The target was a bacterial protein containing a PD(D/E)XK endonuclease domain. The site lay toward its C-terminal end, on a surface formed by helices, a short stretch of strand and the adjoining loops.

Target sequence: MSRQNTHLESEGAEFLVLGNLLTLGIPSYKTYTNMAGYDITATNPEQNKSARIQVKSRWRTGAEGFIIKNFACDFVVVLLNRGSKDGTAKVLAPEFYVLPVATVQQLHNPSSKWGKLSLSKIPGFKEQRDQWQIISEFLNQ

Starting nanobody (VHH) sequence: QLQLVESGGGLVQAGGSMRLSCAASRNIKKDFVGWHRQAPGKQRELVAKIYKGDTYYADSVKGRFTISRDNTKNTVYLQMNSLKVEDTAVYYCAADKPFSLNGYWGQGTQVTVSS

The two are predicted to dock like this:
Amino acid sequence: MSRQNTHLESEGAEFLVLGNLLTLGIPSYKTYTNMAGYDITATNPEQNKSARIQVKSRWRTGAEGFIIKNFACDFVVVLLNRGSKDGTAKVLAPEFYVLPVATVQQLHNPSSKWGKLSLSKIPGFKEQRDQWQIISEFLNQ
Amino acid sequence: QLQLVESGGGLVQAGGSMRLSCAASRNIKKDFVGWHRQAPGKQRELVAKIYKGDTYYADSVKGRFTISRDNTKNTVYLQMNSLKVEDTAVYYCAADKPFSLNGYWGQGTQVTVSS
């Protein structure tokens, strides 16, 4: 069975998010240390404002759940359709969901020791695909 | 745009009960809705929240407080039983839509529990 490399996919997911931000005119930078608990800083230097962004790529195409334990960020961007570890699910065009951390915290079950949560808990969440402007709105506050 | 108005606070003896109401200016069926409280000199803390049928309660109020919702009246309630002096605080209603940057807060209602 052909396996997908999870480290390459995770790195690729971060660059996909960075690319979307940059092409929308949002100055953004990957962090090269993971000690801060987020992957990308998006900025508005005129307002002296920044956004800390975690990237979560979902490794099973068709699944809508992800794991998060660290909420020291402003946004979580979830990418769906990233294939599977065992190579049996197809990699499809990514679906991006821009989640303010407050949304993630509201969905979080404090009783869960695994930190699992799912976008499916929000009925109609697919209508919120590609809403990058939420980050721009934050940066202009 | 959302306005939230709390009511039902006041003075109550320890061991008593009180029900707070949070009336919303629009349908809040799809919102995360919660009650928070702030005692003098303390940080505001989450007391209870409701989203769809899912509820959460702070440990300090579990078994004594119940959050509920009437979607036909755009109103969320907090039933507070077995009140303690420690429950004395200003109680705030808050609502947030999923994927929204900002929530909305009411002005608060004072609850005072006397011994």
């Amino acid at each position: 069975m052909s396996r997908q490399n999870t480290h390459l996919e995770s790195e690729g997911a971060e660059f996909l998010v960075l690319g979307n931000l940059l092409t929308l005119g949002i100055p953004s930078y990957k962090t090269y240390t993971n000690m801060a608990g987020y992957d990308i800083t998006a900025t508005n230097p005129e307002q002296n404002k920044s956004a800390r962004i975690q990237v979560k790529s979902r490794w099973r195409t068709g699944a809508e759940g992800f794991i998060i334990k660290n909420f020291a960020c402003d946004f979580v961007v979830v990418l769906l359709n990233r294939g599977s570890k065992d190579g049996t699910a197809k990699v499809l065009a990514p679906e991006f969901y821009v989640l303010p951390v407050a949304t993630v915290q509201q969905l979080h079950n404090p009783s869960s020791k695994w930190g699992k949560l799912s976008l499916s808990k929000i009925p109609g969440f697919k209508e919120q695909r590609d809403q990058w402007q939420i980050i721009s709105e934050f940066l202009n506050q | 745009q959302l306005q939230l108005v709390e009511s039902g606070g006041g003075l109550v003896q320890a061991g008593g009960s009180m029900r707070l109401s949070c009336a919303a200016s629009r349908n809040i069926k799809k919102d995360f809705v919660g009650w928070h409280r702030q005692a003098p000199g303390k940080q505001r803390e989450l007391v209870a929240k409701i989203y769809k049928g899912d509820t959460y309660y702070a440990d300090s109020v579990k078994g004594r407080f119940t959050i509920s919702r009437d979607n036909t009246k755009n109103t969320v309630y907090l039933q507070m039983n077995s009140l303690k002096v420690e429950d004395t605080a200003v109680y705030y209603c808050a609502a947030d839509k999923p994927f929204s940057l900002n929530g909305y807060w009411g002005q608060g209602t004072q609850v005072t529990v006397s011994s």

All structures and effects on binding described here were computed, not measured. Residues are numbered sequentially along each chain, not by an antibody scheme. Each variant carried substitutions in the binder and was built from, and compared with, the best design so far, termed the incumbent.

## Variant 1: Lys52Glu/Leu101Ile

In the starting binder, Lys52 of CDR2 rested on target Pro123, while Leu101 of CDR3 lay against target Phe75, Pro100, Ile134, Glu137 and Phe138. Lys52Glu/Leu101Ile was predicted to be beneficial and became the incumbent.

Glu52 stayed on Pro123, and Ile101 exchanged Ile134 for target Gln141. Elsewhere, binder Asp54 formed a salt bridge with target Lys121, binder Phe32 reached target Thr103, and binder Phe99 lost target Val98. A more negative CDR2 may have suited the nearby Lys121, but the contributions of the two substitutions could not be separated.

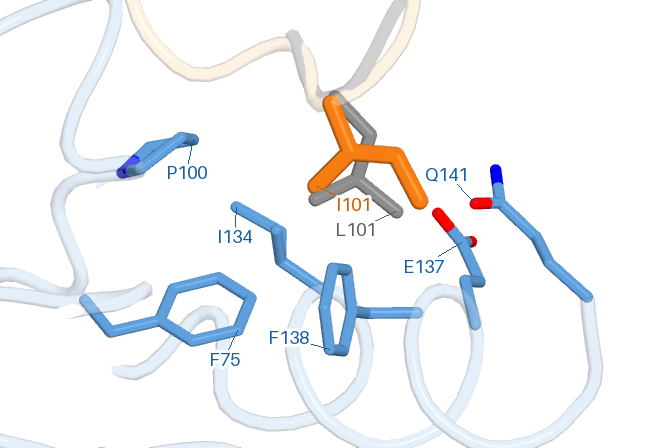
Leu101Ile, with the old side chain in gray, the new one in orange, and target Phe75, Pro100, Ile134, Glu137, Phe138 and Gln141 in blue. Dashes in these pictures mark polar contacts in a single prediction; the text follows the consensus of the predictions, so the two can differ.

## Variant 2: Lys29Glu

Lys29Glu reversed the charge of a CDR1 residue that had no lasting contact with the target. The substitution was predicted to be neutral, and the incumbent was retained. Glutamate did not engage the target either, which probably explained the indifference to charge.

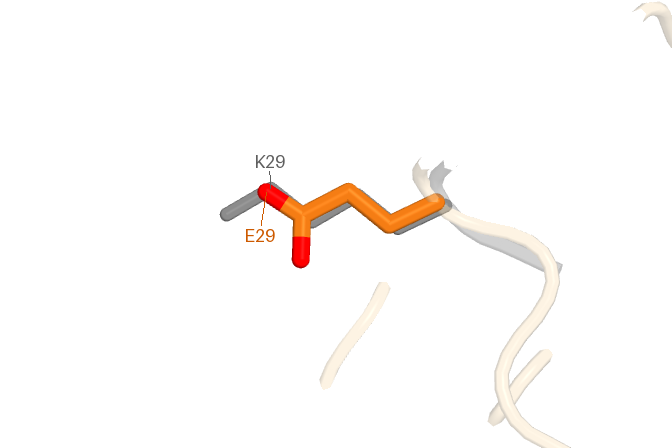
Lys29Glu, with no target residue close enough to be drawn.

## Variant 3: Phe32Tyr/Glu52Thr

This variant added a hydroxyl to Phe32 of CDR1, which sat on target Thr103, Gln106 and Leu107, and put threonine in place of Glu52 beside target Pro123. It was predicted to bind far worse. No reliable pose emerged, so the cost could not be assigned to either the more polar ring or the lost negative charge.

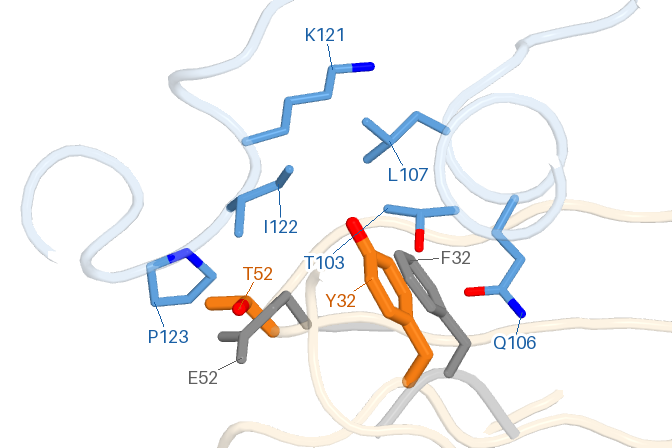
Phe32Tyr/Glu52Thr with target Thr103, Gln106, Leu107, Lys121, Ile122 and Pro123.

## Variant 4: Tyr51Gln

Tyr51 of CDR2, which only grazed target Lys121, Ile122 and Pro123, was changed to glutamine. The change was predicted to be strongly deleterious, and the binder could not be placed with confidence. Such light contacts did not explain so large an effect, although the aromatic ring may have helped to shape CDR2.

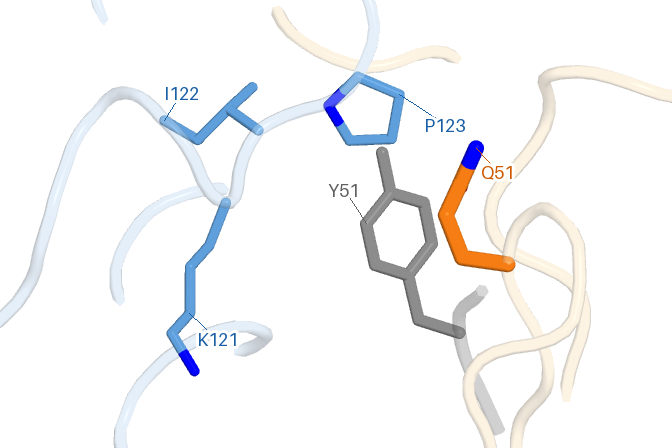
Tyr51Gln beside target Lys121, Ile122 and Pro123.

## Variant 5: Asp96Leu

Asp96 of CDR3 formed a hydrogen bond with target Gln106. Its replacement by leucine was predicted to be helpful, and the variant became the incumbent, now carrying Lys52Glu/Asp96Leu/Leu101Ile.

Leu96 gave up the hydrogen bond and packed against target Ala102. A carboxylate is costly to strip of water, and the bond may not have repaid that cost, whereas leucine offered a nonpolar partner for the alanine methyl group.

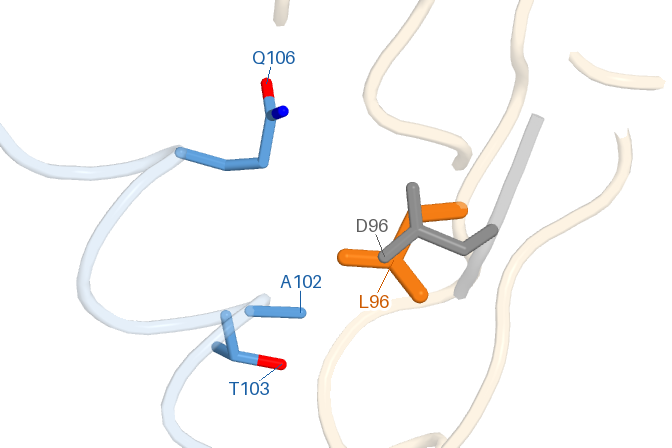
Asp96Leu with target Ala102, Thr103 and Gln106.

## Variant 6: Pro98Val

Valine replaced Pro98, a CDR3 residue lying against target Ile122. This variant was predicted to bind worse and was not kept. Val98 still met Ile122, but binder Lys49 lost its hydrogen bond to the backbone of target His108, and binder Phe99 lost contact with target Phe125. These indirect losses suggested that the rigid proline held the loop in a shape that seated the wider interface.

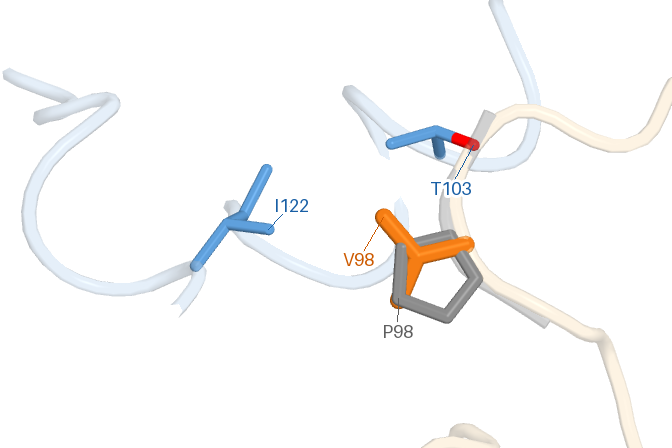
Pro98Val near target Thr103 and Ile122.

## Variant 7: Phe32Glu/Ile101Asn

Two hydrophobic binder residues were made polar. Phe32, on target Thr103, Gln106 and Leu107, became glutamate, and Ile101, which in this incumbent touched target Ile134, Glu137 and Phe138, became asparagine. Together they were predicted to be very harmful, and no dependable complex was obtained. Loss of nonpolar packing at either or both patches was a plausible cause.

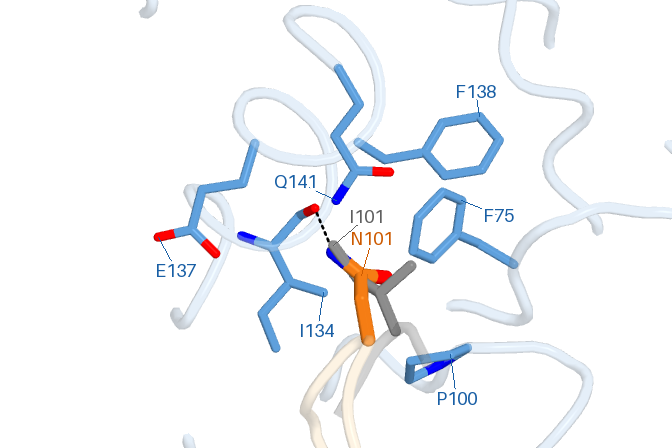
Ile101Asn among target Phe75, Pro100, Ile134, Glu137, Phe138 and Gln141.

## Variant 8: Lys49Gly/Leu96Pro

Lys49 of CDR2 donated hydrogen bonds to the backbone of target Gln105, Gln106 and His108, and binder Leu96 contacted target Ala102. With Lys49Gly/Leu96Pro, the nanobody was predicted to bind far worse, and its position on the target was uncertain. Glycine has no side chain to make those bonds, and proline may have distorted CDR3; either could have accounted for the result.

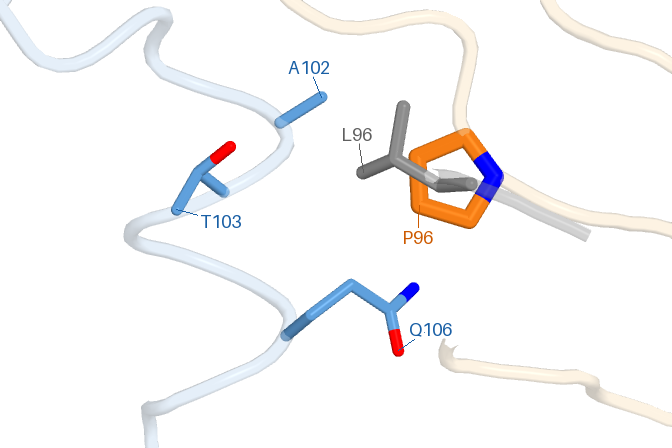
Leu96Pro, laid onto the incumbent's pose, with target Ala102, Thr103 and Gln106.

## Variant 9: Phe32Val/Ile101Leu

Here valine replaced the Phe32 ring that covered target Thr103, Gln106 and Leu107, while Ile101, against target Ile134, Glu137 and Phe138, reverted to leucine. The pair was predicted to be strongly deleterious.

Val32 kept only Gln106, which binder Leu96 now also touched. Leu101 retained the partners of isoleucine and added target Phe75 and Pro100. The reduced packing at position 32 therefore seemed the likelier cause, though this variant did not isolate it.

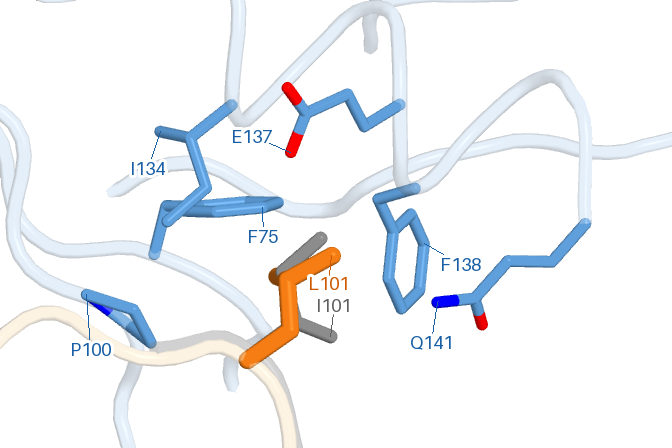
Ile101Leu with target Phe75, Pro100, Ile134, Glu137, Phe138 and Gln141.

## Variant 10: Leu96Val/Asn102Thr

Leu96Val/Asn102Thr altered two CDR3 residues, the first resting on target Ala102 and the second just brushing target Gln141. The resulting design was predicted to bind much worse.

Neither new side chain held a steady contact. Binder Tyr51 gained target Leu107, but binder Lys49 lost its bond to the backbone of target His108. Valine may have been too short to reach Ala102, and two added β-branched residues may also have shifted the loop.

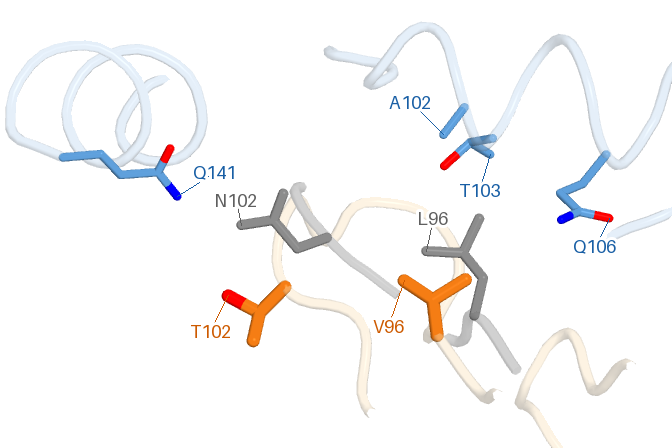
Leu96Val/Asn102Thr with target Ala102, Thr103, Gln106 and Gln141.

## Variant 11: Phe32Val

Phe32Val was next made alone, removing the ring from target Thr103, Gln106 and Leu107. It was predicted to be very harmful. Valine again reached only Gln106, and new contacts of binder Tyr51 with target Pro123 and binder Leu96 with target Gln106 did not compensate. A small aliphatic group apparently could not span this helical surface, which would suffice to explain variant 9.

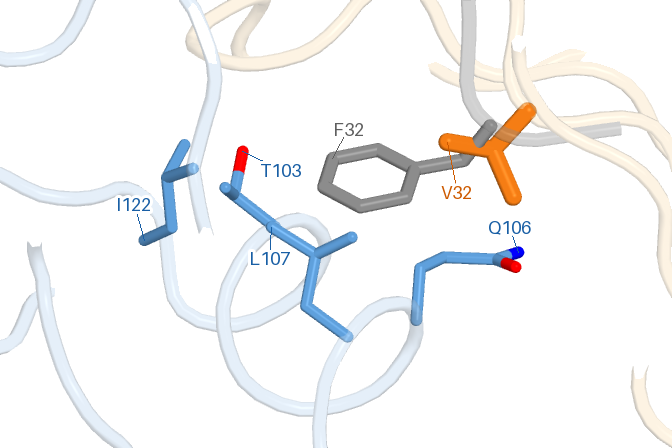
Phe32Val facing target Thr103, Gln106, Leu107 and Ile122.

## Variant 12: Tyr51Ile

In the current incumbent, binder Tyr51 leaned on target Ile122. Substituting isoleucine was predicted to be deleterious. Ile51 lost that packing and made only glancing contact with target Lys121. Taken with the earlier glutamine, this suggested that the position benefited from the reach and flat shape of a ring, which hydrophobicity alone did not replace.

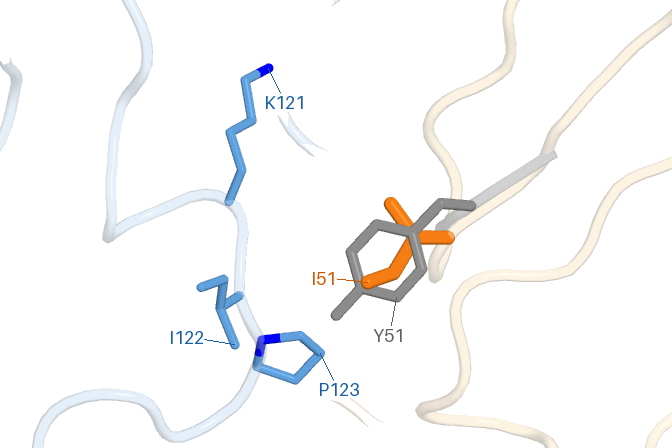
Tyr51Ile beside target Lys121, Ile122 and Pro123.

## Variant 13: Phe32Val/Leu96His

Valine at position 32, where phenylalanine met target Thr103, Gln106 and Leu107, was combined with histidine in place of Leu96 on target Ala102. This combination was predicted to bind far worse and gave no trustworthy pose. Because Phe32Val was already very costly alone, little could be inferred about the histidine.

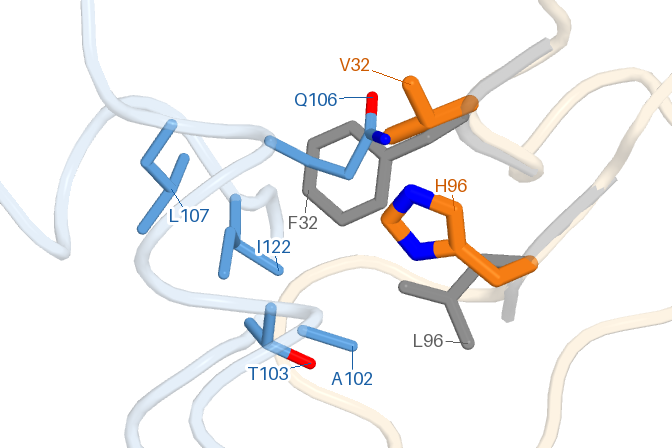
Phe32Val/Leu96His, laid onto the incumbent's pose, with target Ala102, Thr103, Gln106, Leu107 and Ile122.

## Variant 14: Phe99Thr

Phe99 of CDR3 nestled among target Leu99, Ile122, Phe125 and Gln128, and its backbone formed a hydrogen bond with target Thr103. Threonine at this position was predicted to be strongly deleterious. The complex could no longer be modelled reliably. The short, polar side chain probably left a largely hydrophobic pocket unfilled, even though the backbone bond remained possible in principle.

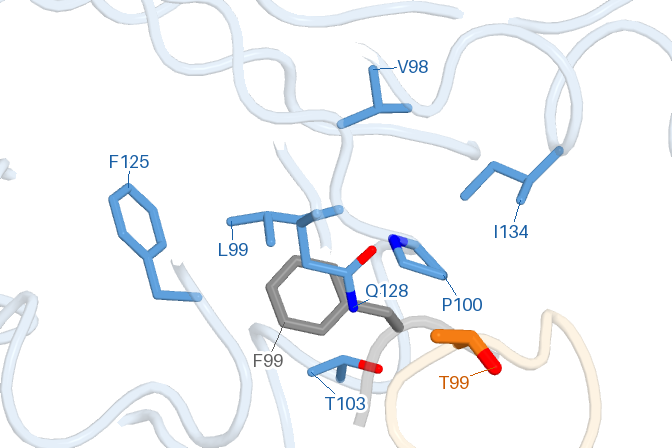
Phe99Thr with target Val98, Leu99, Pro100, Thr103, Phe125, Gln128 and Ile134.

## Variant 15: Phe32His

Phe32His placed a smaller, more polar aromatic ring where phenylalanine lay across target Thr103, Gln106 and Leu107. The exchange was predicted to be very harmful, with no well-defined binding pose. Aromatic character was evidently insufficient, perhaps because the imidazole nitrogens need polar partners that this patch did not supply in the right geometry.

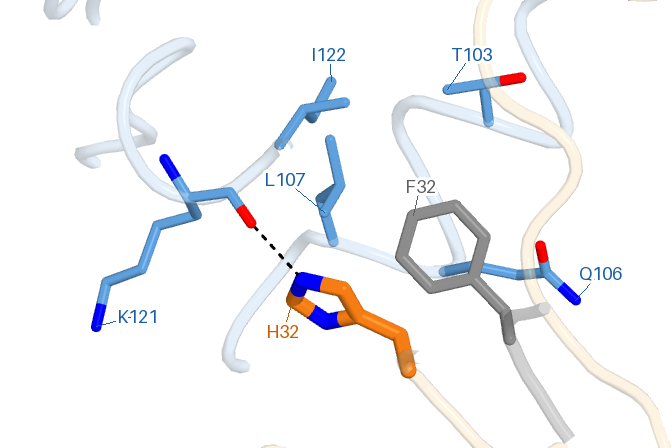
Phe32His with target Thr103, Gln106, Leu107, Lys121 and Ile122.

## Variant 16: Phe32Tyr

Phe32Tyr, previously paired with Glu52Thr, now stood alone, adding only a hydroxyl to the ring on target Thr103, Gln106 and Leu107. The variant was predicted to bind much worse. Tyr32 retained only Gln106, and binder Tyr51 came away from target Ile122. The hydroxyl may have lacked room or a bonding partner and so displaced the ring.

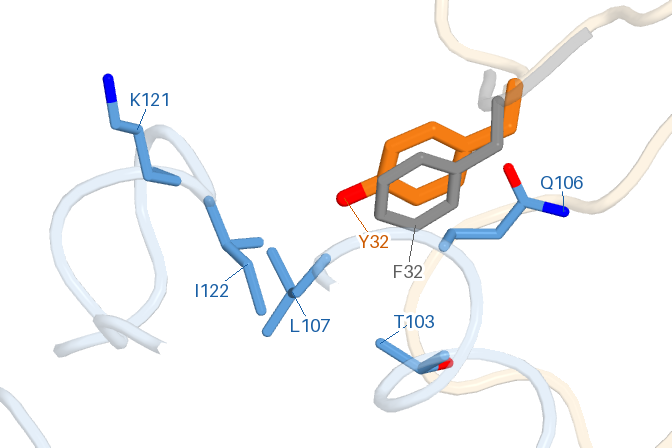
Phe32Tyr near target Thr103, Gln106, Leu107, Lys121 and Ile122.

## Variant 17: Lys49Thr/Pro98Asp

Threonine replaced Lys49, which bonded to the backbone of target Gln105, Gln106 and His108, and aspartate replaced Pro98 on target Ile122. These substitutions were jointly predicted to be strongly deleterious, leaving the pose unresolved. Threonine was probably too short to reach the backbone carbonyls, while aspartate would have loosened the loop and brought charge to a nonpolar contact. Their separate effects were unknown.

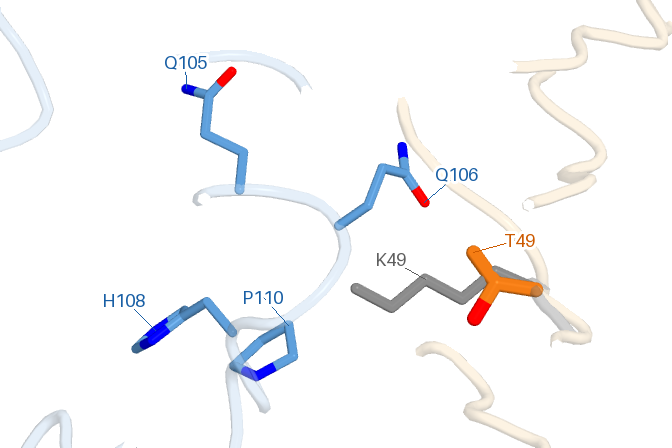
Lys49Thr, laid onto the incumbent's pose, with target Gln105, Gln106, His108 and Pro110.

## Variant 18: Phe32Gln/Phe99Tyr

Binder Phe32, on target Thr103, Gln106 and Leu107, became glutamine, and binder Phe99, among target Leu99, Ile122, Phe125 and Gln128, became tyrosine. The double substitution was predicted to be very harmful, and no credible complex resulted. Both changes added polarity to nonpolar side chains, but given the sensitivity of position 32, tolerance of Tyr99 remained an open question.

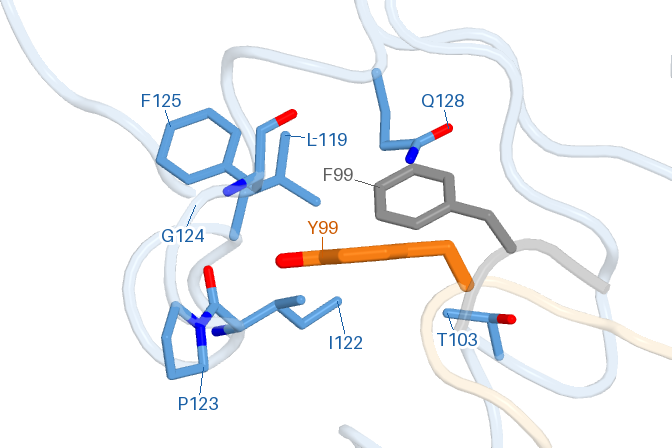
Phe99Tyr, laid onto the incumbent's pose, with target residues including Thr103, Leu119, Ile122, Phe125 and Gln128.

## Final design

The best design overall was variant 5, carrying Lys52Glu/Asp96Leu/Leu101Ile. It was predicted to bind far better than the starting nanobody, and its interface was modelled with confidence.

Final sequence: QLQLVESGGGLVQAGGSMRLSCAASRNIKKDFVGWHRQAPGKQRELVAKIYEGDTYYADSVKGRFTISRDNTKNTVYLQMNSLKVEDTAVYYCAALKPFSINGYWGQGTQVTVSS

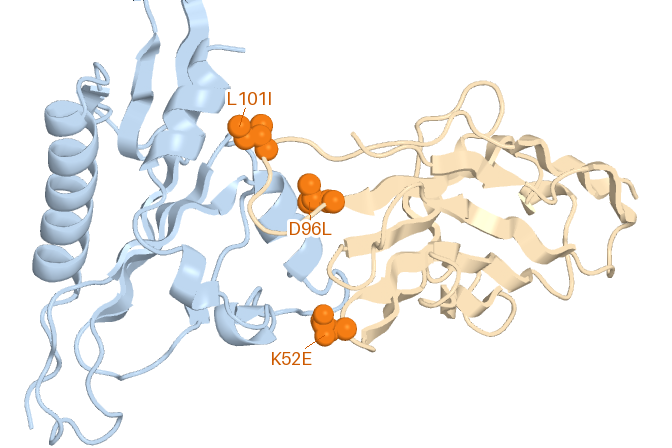
The whole final complex, with the target in pale blue, the binder in pale orange, and the side chains that differ from the start as orange spheres.

## What the target favored

The predictions favored a largely nonpolar interface built on two binder phenylalanines: Phe32 across target Thr103, Gln106 and Leu107, and Phe99 among target Leu99, Ile122, Phe125 and Gln128. Around them, they favored leucine at 96 against target Ala102, and a rigid proline at 98 and an aromatic ring at 51 against target Ile122. The best design also had a long hydrogen-bond donor, Lys49, reaching the target backbone, an aliphatic Ile101 on target Ile134, Glu137 and Phe138, and an acidic Glu52 beside target Pro123, although these positions were varied only in pairs. Binder Tyr56 on target Pro110 was never varied.

The changes to avoid, according to the predictions, were making residue 32 smaller or more polar, even by a hydroxyl, removing the ring at 51 or 99, giving up the proline at 98, and placing aspartate at 96. Charge reversal at position 29, outside the interface, was predicted to be harmless.